The target is the Protein SlyX homolog from Gammaproteobacteria.

Target sequence: MEAQALEDKIVDLEIRLSHQDDMLLSLNDVIVSQQQQIALLEKQVQHLGRQMTAVRQSDPGPMIEDSPPPHY

Starting minibinder sequence: MSELKIEAEFLLERSKVIKKGIKKKIEKIEKYLEKLEKSGKEEYEEPIKKFKKLLKQAKKMKKQNDKIEKEIKEFLEELEEAER

Predicted starting complex, target first:
């Protein structure tokens, strides 16, 4: 194999490995984004549960206004 | 010649690091898919579809990386024969 052909081959291999690196970084970013979306979804469901509990505890009962307005 | 051999050995080590990275991502996706599918919750249907697509992509990357690694090893064998 000629010296130029050997050099061309190793450059080709290097380029292909660099594309694999880039694809792996992109794959990792998408995985992290999906995990964040699931975590947000889980918080939204938990928040709705707390809102339903707060509504039950905050049901309007009679509130007694405690003072007349000041006379100014 | 020895410069090309050094470069090819460096590329071989890079391919092994990438291979480990791909394998780790496949395992992470598979574990997360198992967890989401086991839950049976409807709100996880879209994440499950996306992770299945990511799994197919990661497995394709593994096949491509395996081919590149094989070609690097064959290149190293050719260089060693040329030195004899």
């Amino acid at each position: 194999m000629e010296a130029q052909a050997l050099e061309d081959k190793i450059v080709d291999l290097e380029i292909r490995l660099s594309h694999q690196d880039d694809m792996l970084l992109s794959l990792n970013d998408v995985i992290v984004s999906q995990q964040q979306q699931i975590a947000l979804l889980e918080k939204q469901v938990q928040h709705l549960g707390r809102q339903m509990t707060a509504v039950r505890q905050s049901d309007p009962g009679p509130m007694i206004e405690d003072s007349p307005p000041p006379h100014y | 010649m020895s410069e090309l051999k050094i470069e090819a050995e460096f590329l071989l080590e890079r391919s092994k690091v990438i291979k480990k990275g791909i394998k780790k991502k496949i395992e992470k996706i598979e574990k997360y898919l198992e967890k989401l599918e086991k839950s049976g919750k409807e709100e996880y249907e879209e994440p499950i579809k996306k992770f299945k697509k990511l799994l197919k992509q990661a497995k394709k990357m593994k096949k491509q990386n395996d081919k590149i690694e094989k070609e690097i090893k064959e290149f190293l064998e050719e260089l060693e024969e040329a030195e004899r």

All structures and outcomes here are computational predictions, judged at the interface rather than measured.

Problem: How does a candidate with the binder replacements Y32R, E43V and M61Y compare with the starting design in predicted affinity?

Solution: It matches closely, so the start remains the incumbent, the best design so far. Arg32 gives up tyrosine's packing against target Gln35 and Ile38, and Tyr61 keeps target Met23 but loses Leu24. Val43 still meets target Leu41. The lost contacts appear dispensable.

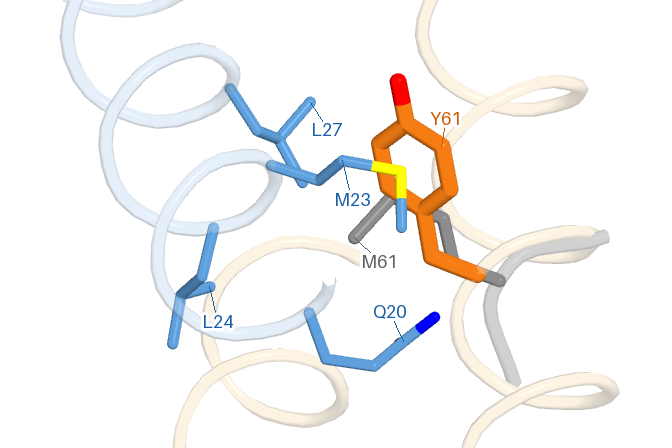
M61Y beside target Gln20, Met23, Leu24 and Leu27, with the old side chain gray, the new one orange and target residues blue. Only one of the repeated predictions is pictured each time, with dashes for its possible hydrogen bonds; a bond that most other predictions lack is treated as absent in the text.

Problem: Would a candidate with L4A and I18L be expected to bind less well than the incumbent?

Solution: No, about as well, and it is set aside. The small Ala4 only grazes target Leu6 and Ile10, and binder Met1 loses its contact, but Leu18 adds target Leu17 and Leu24. Losses and gains may cancel.

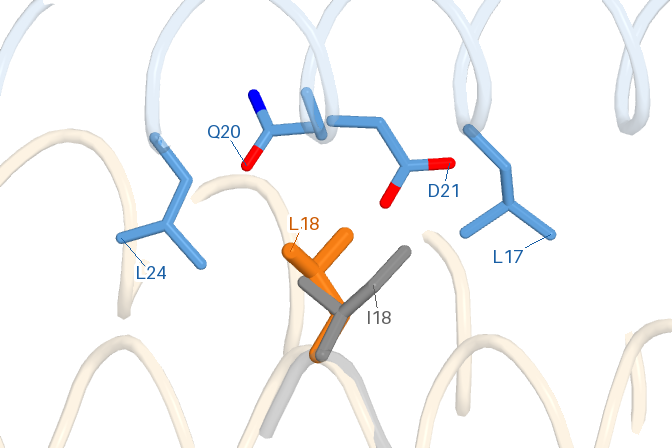
I18L with target Leu17, Gln20, Asp21 and Leu24.

Problem: Are S15F, M61I and N65K likely to strengthen binding?

Solution: No, they are predicted to weaken it greatly, and no reliable binding arrangement emerges. In the incumbent, Ser15 sits against target Leu17, Met61 against target Met23 and Leu24, and Asn65 near target Gln20. Larger side chains at 15 and 65 may crowd this region.

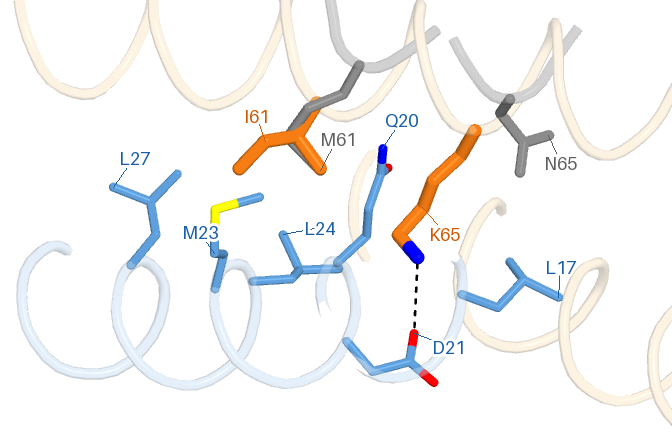
M61I and N65K near target Leu17, Gln20, Met23 and Leu24.

Problem: Would K50H, I68Q and E71W disrupt modelled binding?

Solution: Yes, severely: the binder cannot be placed with confidence. Previously, Lys50 lay against target Gln34, Ile68 covered target Arg16 and Leu17, and Glu71 formed salt bridges with target Lys9 and Arg16. Removing that negative charge while making a hydrophobic neighbor polar is a plausible cause.

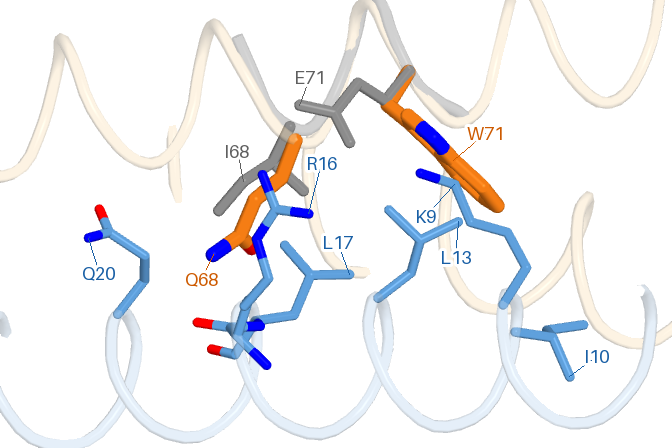
E71W and I68Q, overlaid on the incumbent's pose, near target Lys9, Leu13, Arg16 and Leu17.

Problem: Do G21I, P47F and F75D undermine the incumbent's predicted binding?

Solution: Yes, they do, and the binder adopts a different pose. Position 47 moves from target Ile38 to Gln51, Met52 and Val55, while binder Ile21 now meets target Ile38. Phe75 had covered target Leu6, Lys9 and Ile10, a largely hydrophobic patch that probably suits charged aspartate poorly.

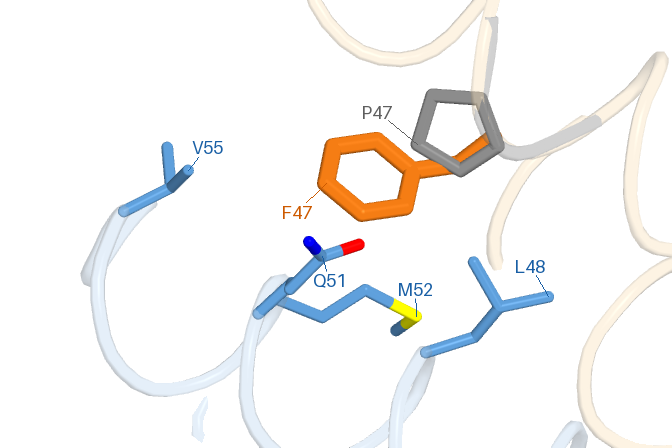
P47F near target Gln51, Met52 and Val55, with the old binder overlaid on the new pose.

Problem: Do K28L, Y32S, L36N and Q57E improve predicted binding?

Solution: No, it stays about the same, and the start is retained. Leu28 preserves contact with target Ile31, whereas Ser32 and Asn36 only brush target Gln35 and Ile38, respectively. Glu57 has no steady partner. A new hydrogen bond involving the backbone, between binder Met61 and target Gln20, may offset the lost packing.

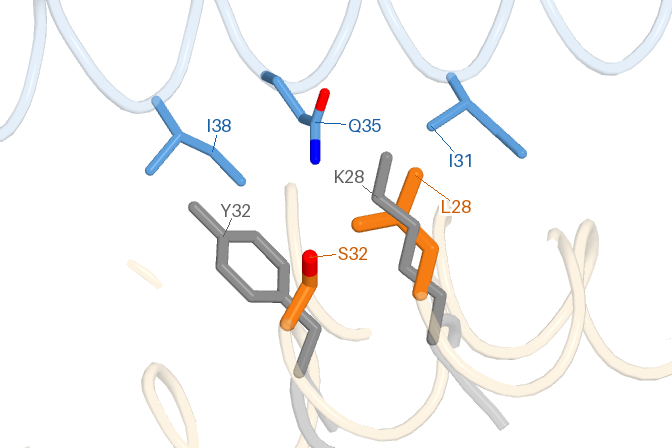
K28L and Y32S with target Ile31, Gln35 and Ile38.

Problem: How does a candidate with E3R and L54F compare with the incumbent in computed affinity?

Solution: It outperforms the incumbent, and both replacements carry forward. Glu3 had no steady contact, but positively charged Arg3 forms a salt bridge with target Glu7. The larger Phe54 keeps target Leu27, Val30 and Ile31 and adds Gln34. Either gain could outweigh the packing lost at binder Met1, Glu7 and Lys25.

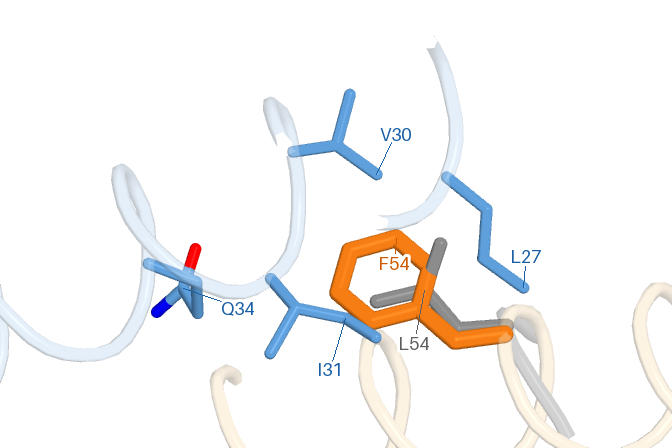
L54F with target Leu27, Val30, Ile31 and Gln34.

Problem: Would a candidate with L4M, F51Y, Q64E and I68V be expected to bind less well?

Solution: No, it is predicted to bind better and becomes the incumbent. Glu64 trades a hydrogen bond to target Gln20 for a salt bridge with target Arg16, while binder Asn65 takes over bonding to that glutamine. Val68 preserves isoleucine's contacts. Met4 and Tyr51 lose target Ile10 and Ile31, respectively, so the polar gains are a plausible, though unisolated, explanation.

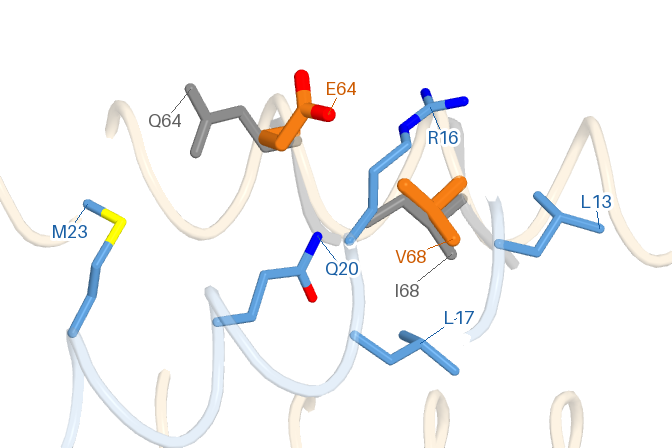
I68V and Q64E near target Arg16, Leu17 and Gln20.

Problem: Are E43L and Q57E likely to strengthen binding?

Solution: No, they are predicted to be neutral, and neither is kept. Leu43 exchanges target Leu41 for Val45, and Glu57 only skims target Leu27. Extra packing by binder Lys25, Leu36 and Met61 brings no evident benefit.

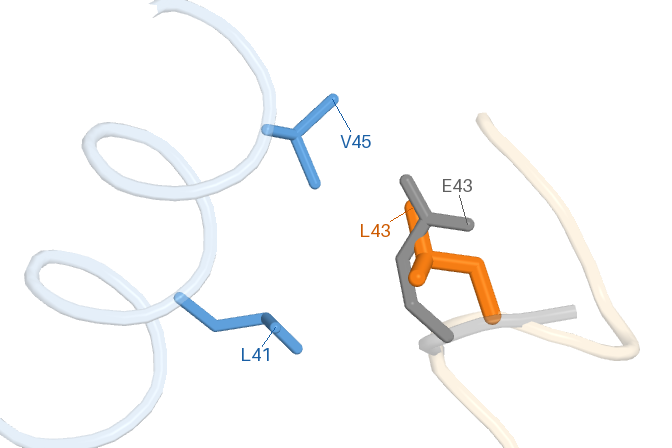
E43L with target Leu41 and Val45.

Problem: Would S15M, I18Y and K50Y disrupt predicted binding?

Solution: Yes, badly, leaving no trustworthy pose. The incumbent's Ser15 and Ile18 both lie against target Leu17, and its Lys50 hydrogen-bonds to target Gln34. A second setback involving a larger residue at 15 suggests limited room, although either tyrosine could also be responsible.

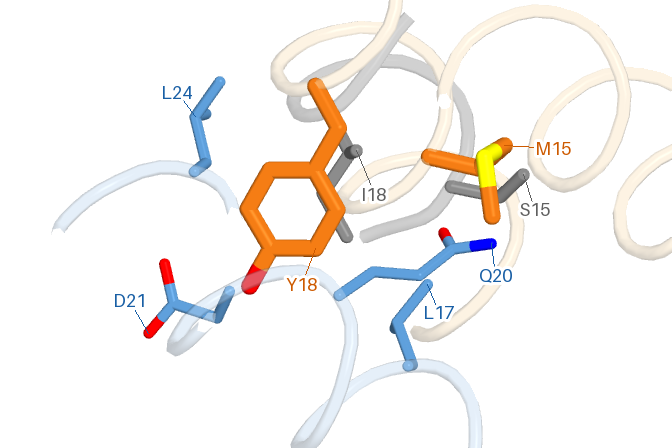
I18Y and S15M near target Leu17, Gln20, Asp21 and Leu24.

Problem: Do A8L and N65I undermine what the incumbent does well?

Solution: Yes, predicted binding falls sharply. Leu8 gains packing against target Ile10, but the nonpolar Ile65 cannot reproduce asparagine's hydrogen bond to target Gln20. Binder Ser15, Ile18 and Ile22 also lose contacts, suggesting that the pair disturbs the fit along the first helix.

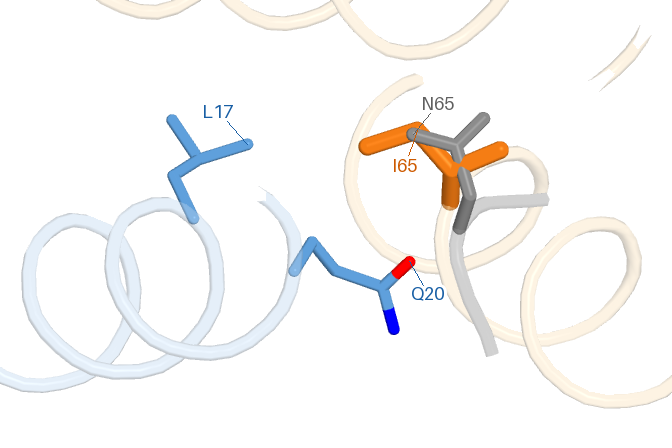
N65I with target Leu17 and Gln20.

Problem: Do F54I, V68D, E71Y and I72Y improve modelled binding?

Solution: No, it becomes far worse, with no dependable placement. The replacements remove Phe54's ring and Glu71's salt bridges, enlarge the residue facing target Leu13, and put a charge where Val68 met target Arg16 and Leu17. Any of these could contribute.

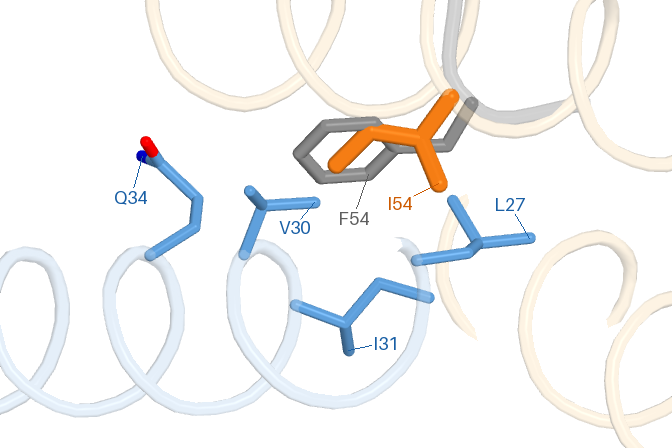
F54I, overlaid on the incumbent's pose, with target Leu27, Val30, Ile31 and Gln34.

Problem: How does a candidate with K25V, L36Y and M61L compare with the incumbent in predicted affinity?

Solution: It comes out ahead, and all three replacements are kept. Val25 gives up target Asn28 and Ile31 for hydrophobic contact with Leu24. Where leucine hardly reached, Tyr36 rests on target Ile38 and hydrogen-bonds to target Gln35, which also gains a bond from binder Tyr51. Leu61 holds target Met23 and Leu24 and adds Gln20. Together these gains apparently outweigh the losses, including binder Lys50's hydrogen bond.

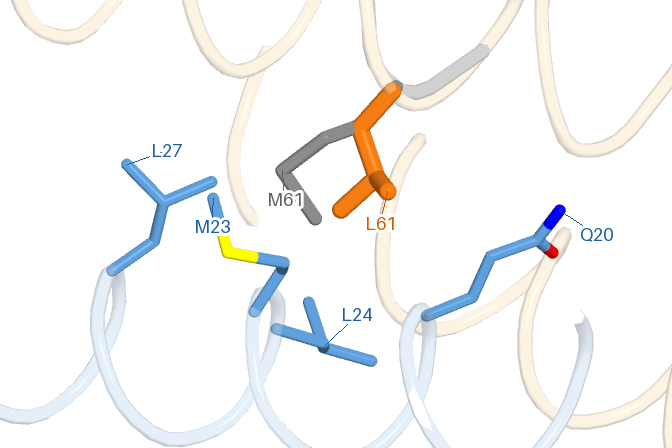
M61L with target Gln20, Met23, Leu24 and Leu27.

Problem: Would a candidate with G21Q, Y32A, E43L and F75L be expected to bind less well?

Solution: No, about as well, so the incumbent stays. Gln21 gains packing against target Leu24, and Leu43 adds target Glu42. In exchange, Ala32 loses contact, Leu75 retains only target Ile10, and both tyrosine hydrogen bonds to target Gln35 disappear. These changes may balance.

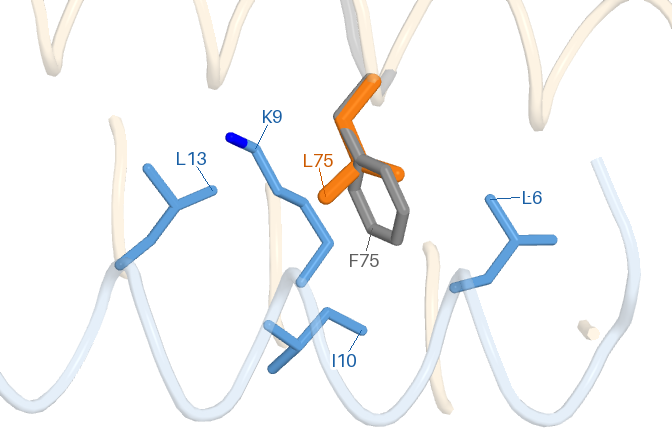
F75L with target Leu6, Lys9, Ile10 and Leu13.

Problem: Are L11I, I22W, K50T and F54N likely to strengthen binding?

Solution: No, they are predicted to weaken it greatly. Ile11 adds target Ile10, Trp22 engages target Gln20, Met23, Leu24 and Leu27, and Thr50 keeps target Gln34, so the contacts do not readily explain the size of the drop. Possible costs are the polar Asn54 leaving target Val30 and binder Arg14 losing its hydrogen bond to target Ser18.

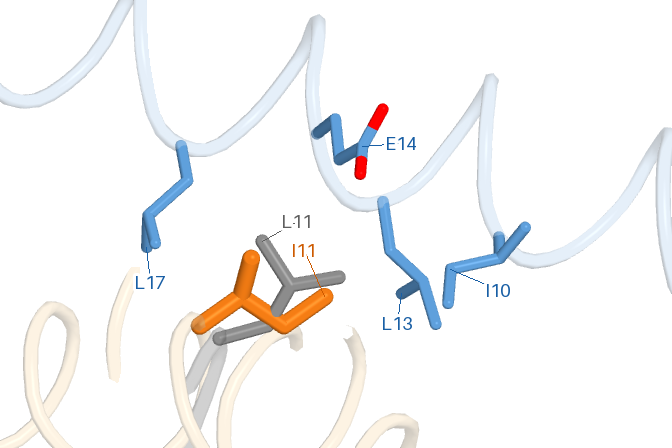
L11I with target Ile10, Leu13, Glu14 and Leu17.

Problem: Would A58G and E71P disrupt computed binding?

Solution: Yes, severely, and no convincing pose is found. Ala58 only grazed target Leu27, but Glu71 paired with target Lys9 and Arg16. Glycine and proline both tend to destabilize helices, so the binder's second helix may suffer along with the charge pairing.

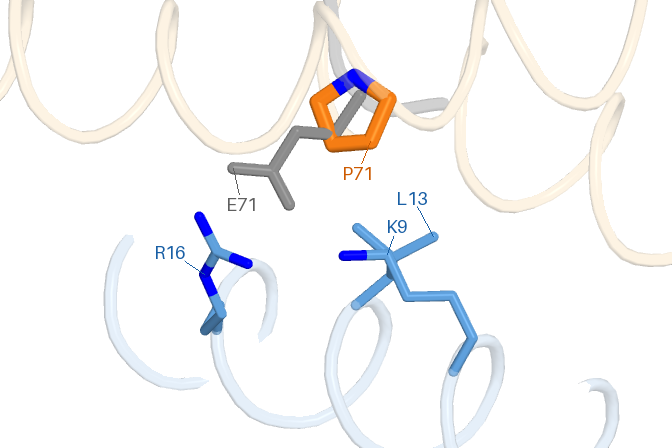
E71P, overlaid on the incumbent's pose, with target Lys9, Leu13 and Arg16.

The best design overall carries E3R, L4M, K25V, L36Y, F51Y, L54F, M61L, Q64E and I68V, and is predicted to bind far better than the start, with a confidently modelled interface.

Final sequence: MSRMKIEAEFLLERSKVIKKGIKKVIEKIEKYLEKYEKSGKEEYEEPIKKYKKFLKQAKKLKKENDKVEKEIKEFLEELEEAER

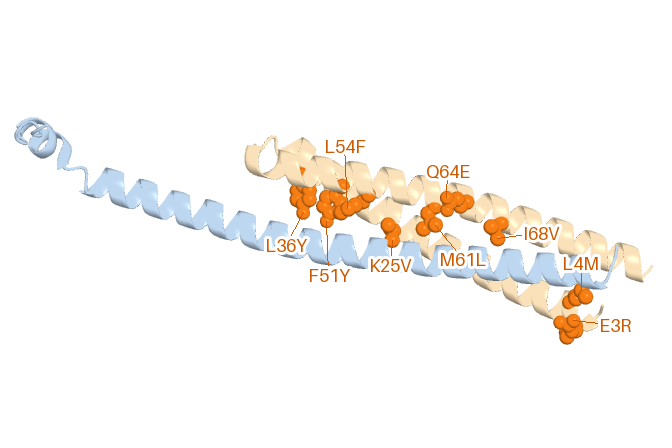
The final complex, with the target pale blue, the binder pale orange and side chains that differ from the start as orange spheres.

The predictions favor a binder that lays hydrophobic side chains along the target's helical face. Met4 and Phe75 cover target Leu6 and Ile10; Leu11, Ile18 and Val68 meet target Leu17; Ile72 meets target Leu13; Val25 and Leu61 share target Leu24; and Phe54 rests on target Val30.

They also favor matched polar partners: Arg3 for target Glu7, Arg14 for target Ser18 and Asp21, Asn65 for target Gln20, and Glu71 for target Lys9 and Arg16. Tyr36 and Tyr51 suit target Gln35, though their hydrogen bonds appear replaceable. Glu64 ends up contacting target Gln20, without its earlier salt bridge. Binder positions 32 and 43 tolerate every replacement tried.

The predictions disfavor candidates with bulk at binder position 15, polar or charged residues at 54, 68 or 75, loss of Asn65 or Glu71, or helix-breaking residues in the second helix. Because every replacement comes with others, these preferences are inferences from combinations.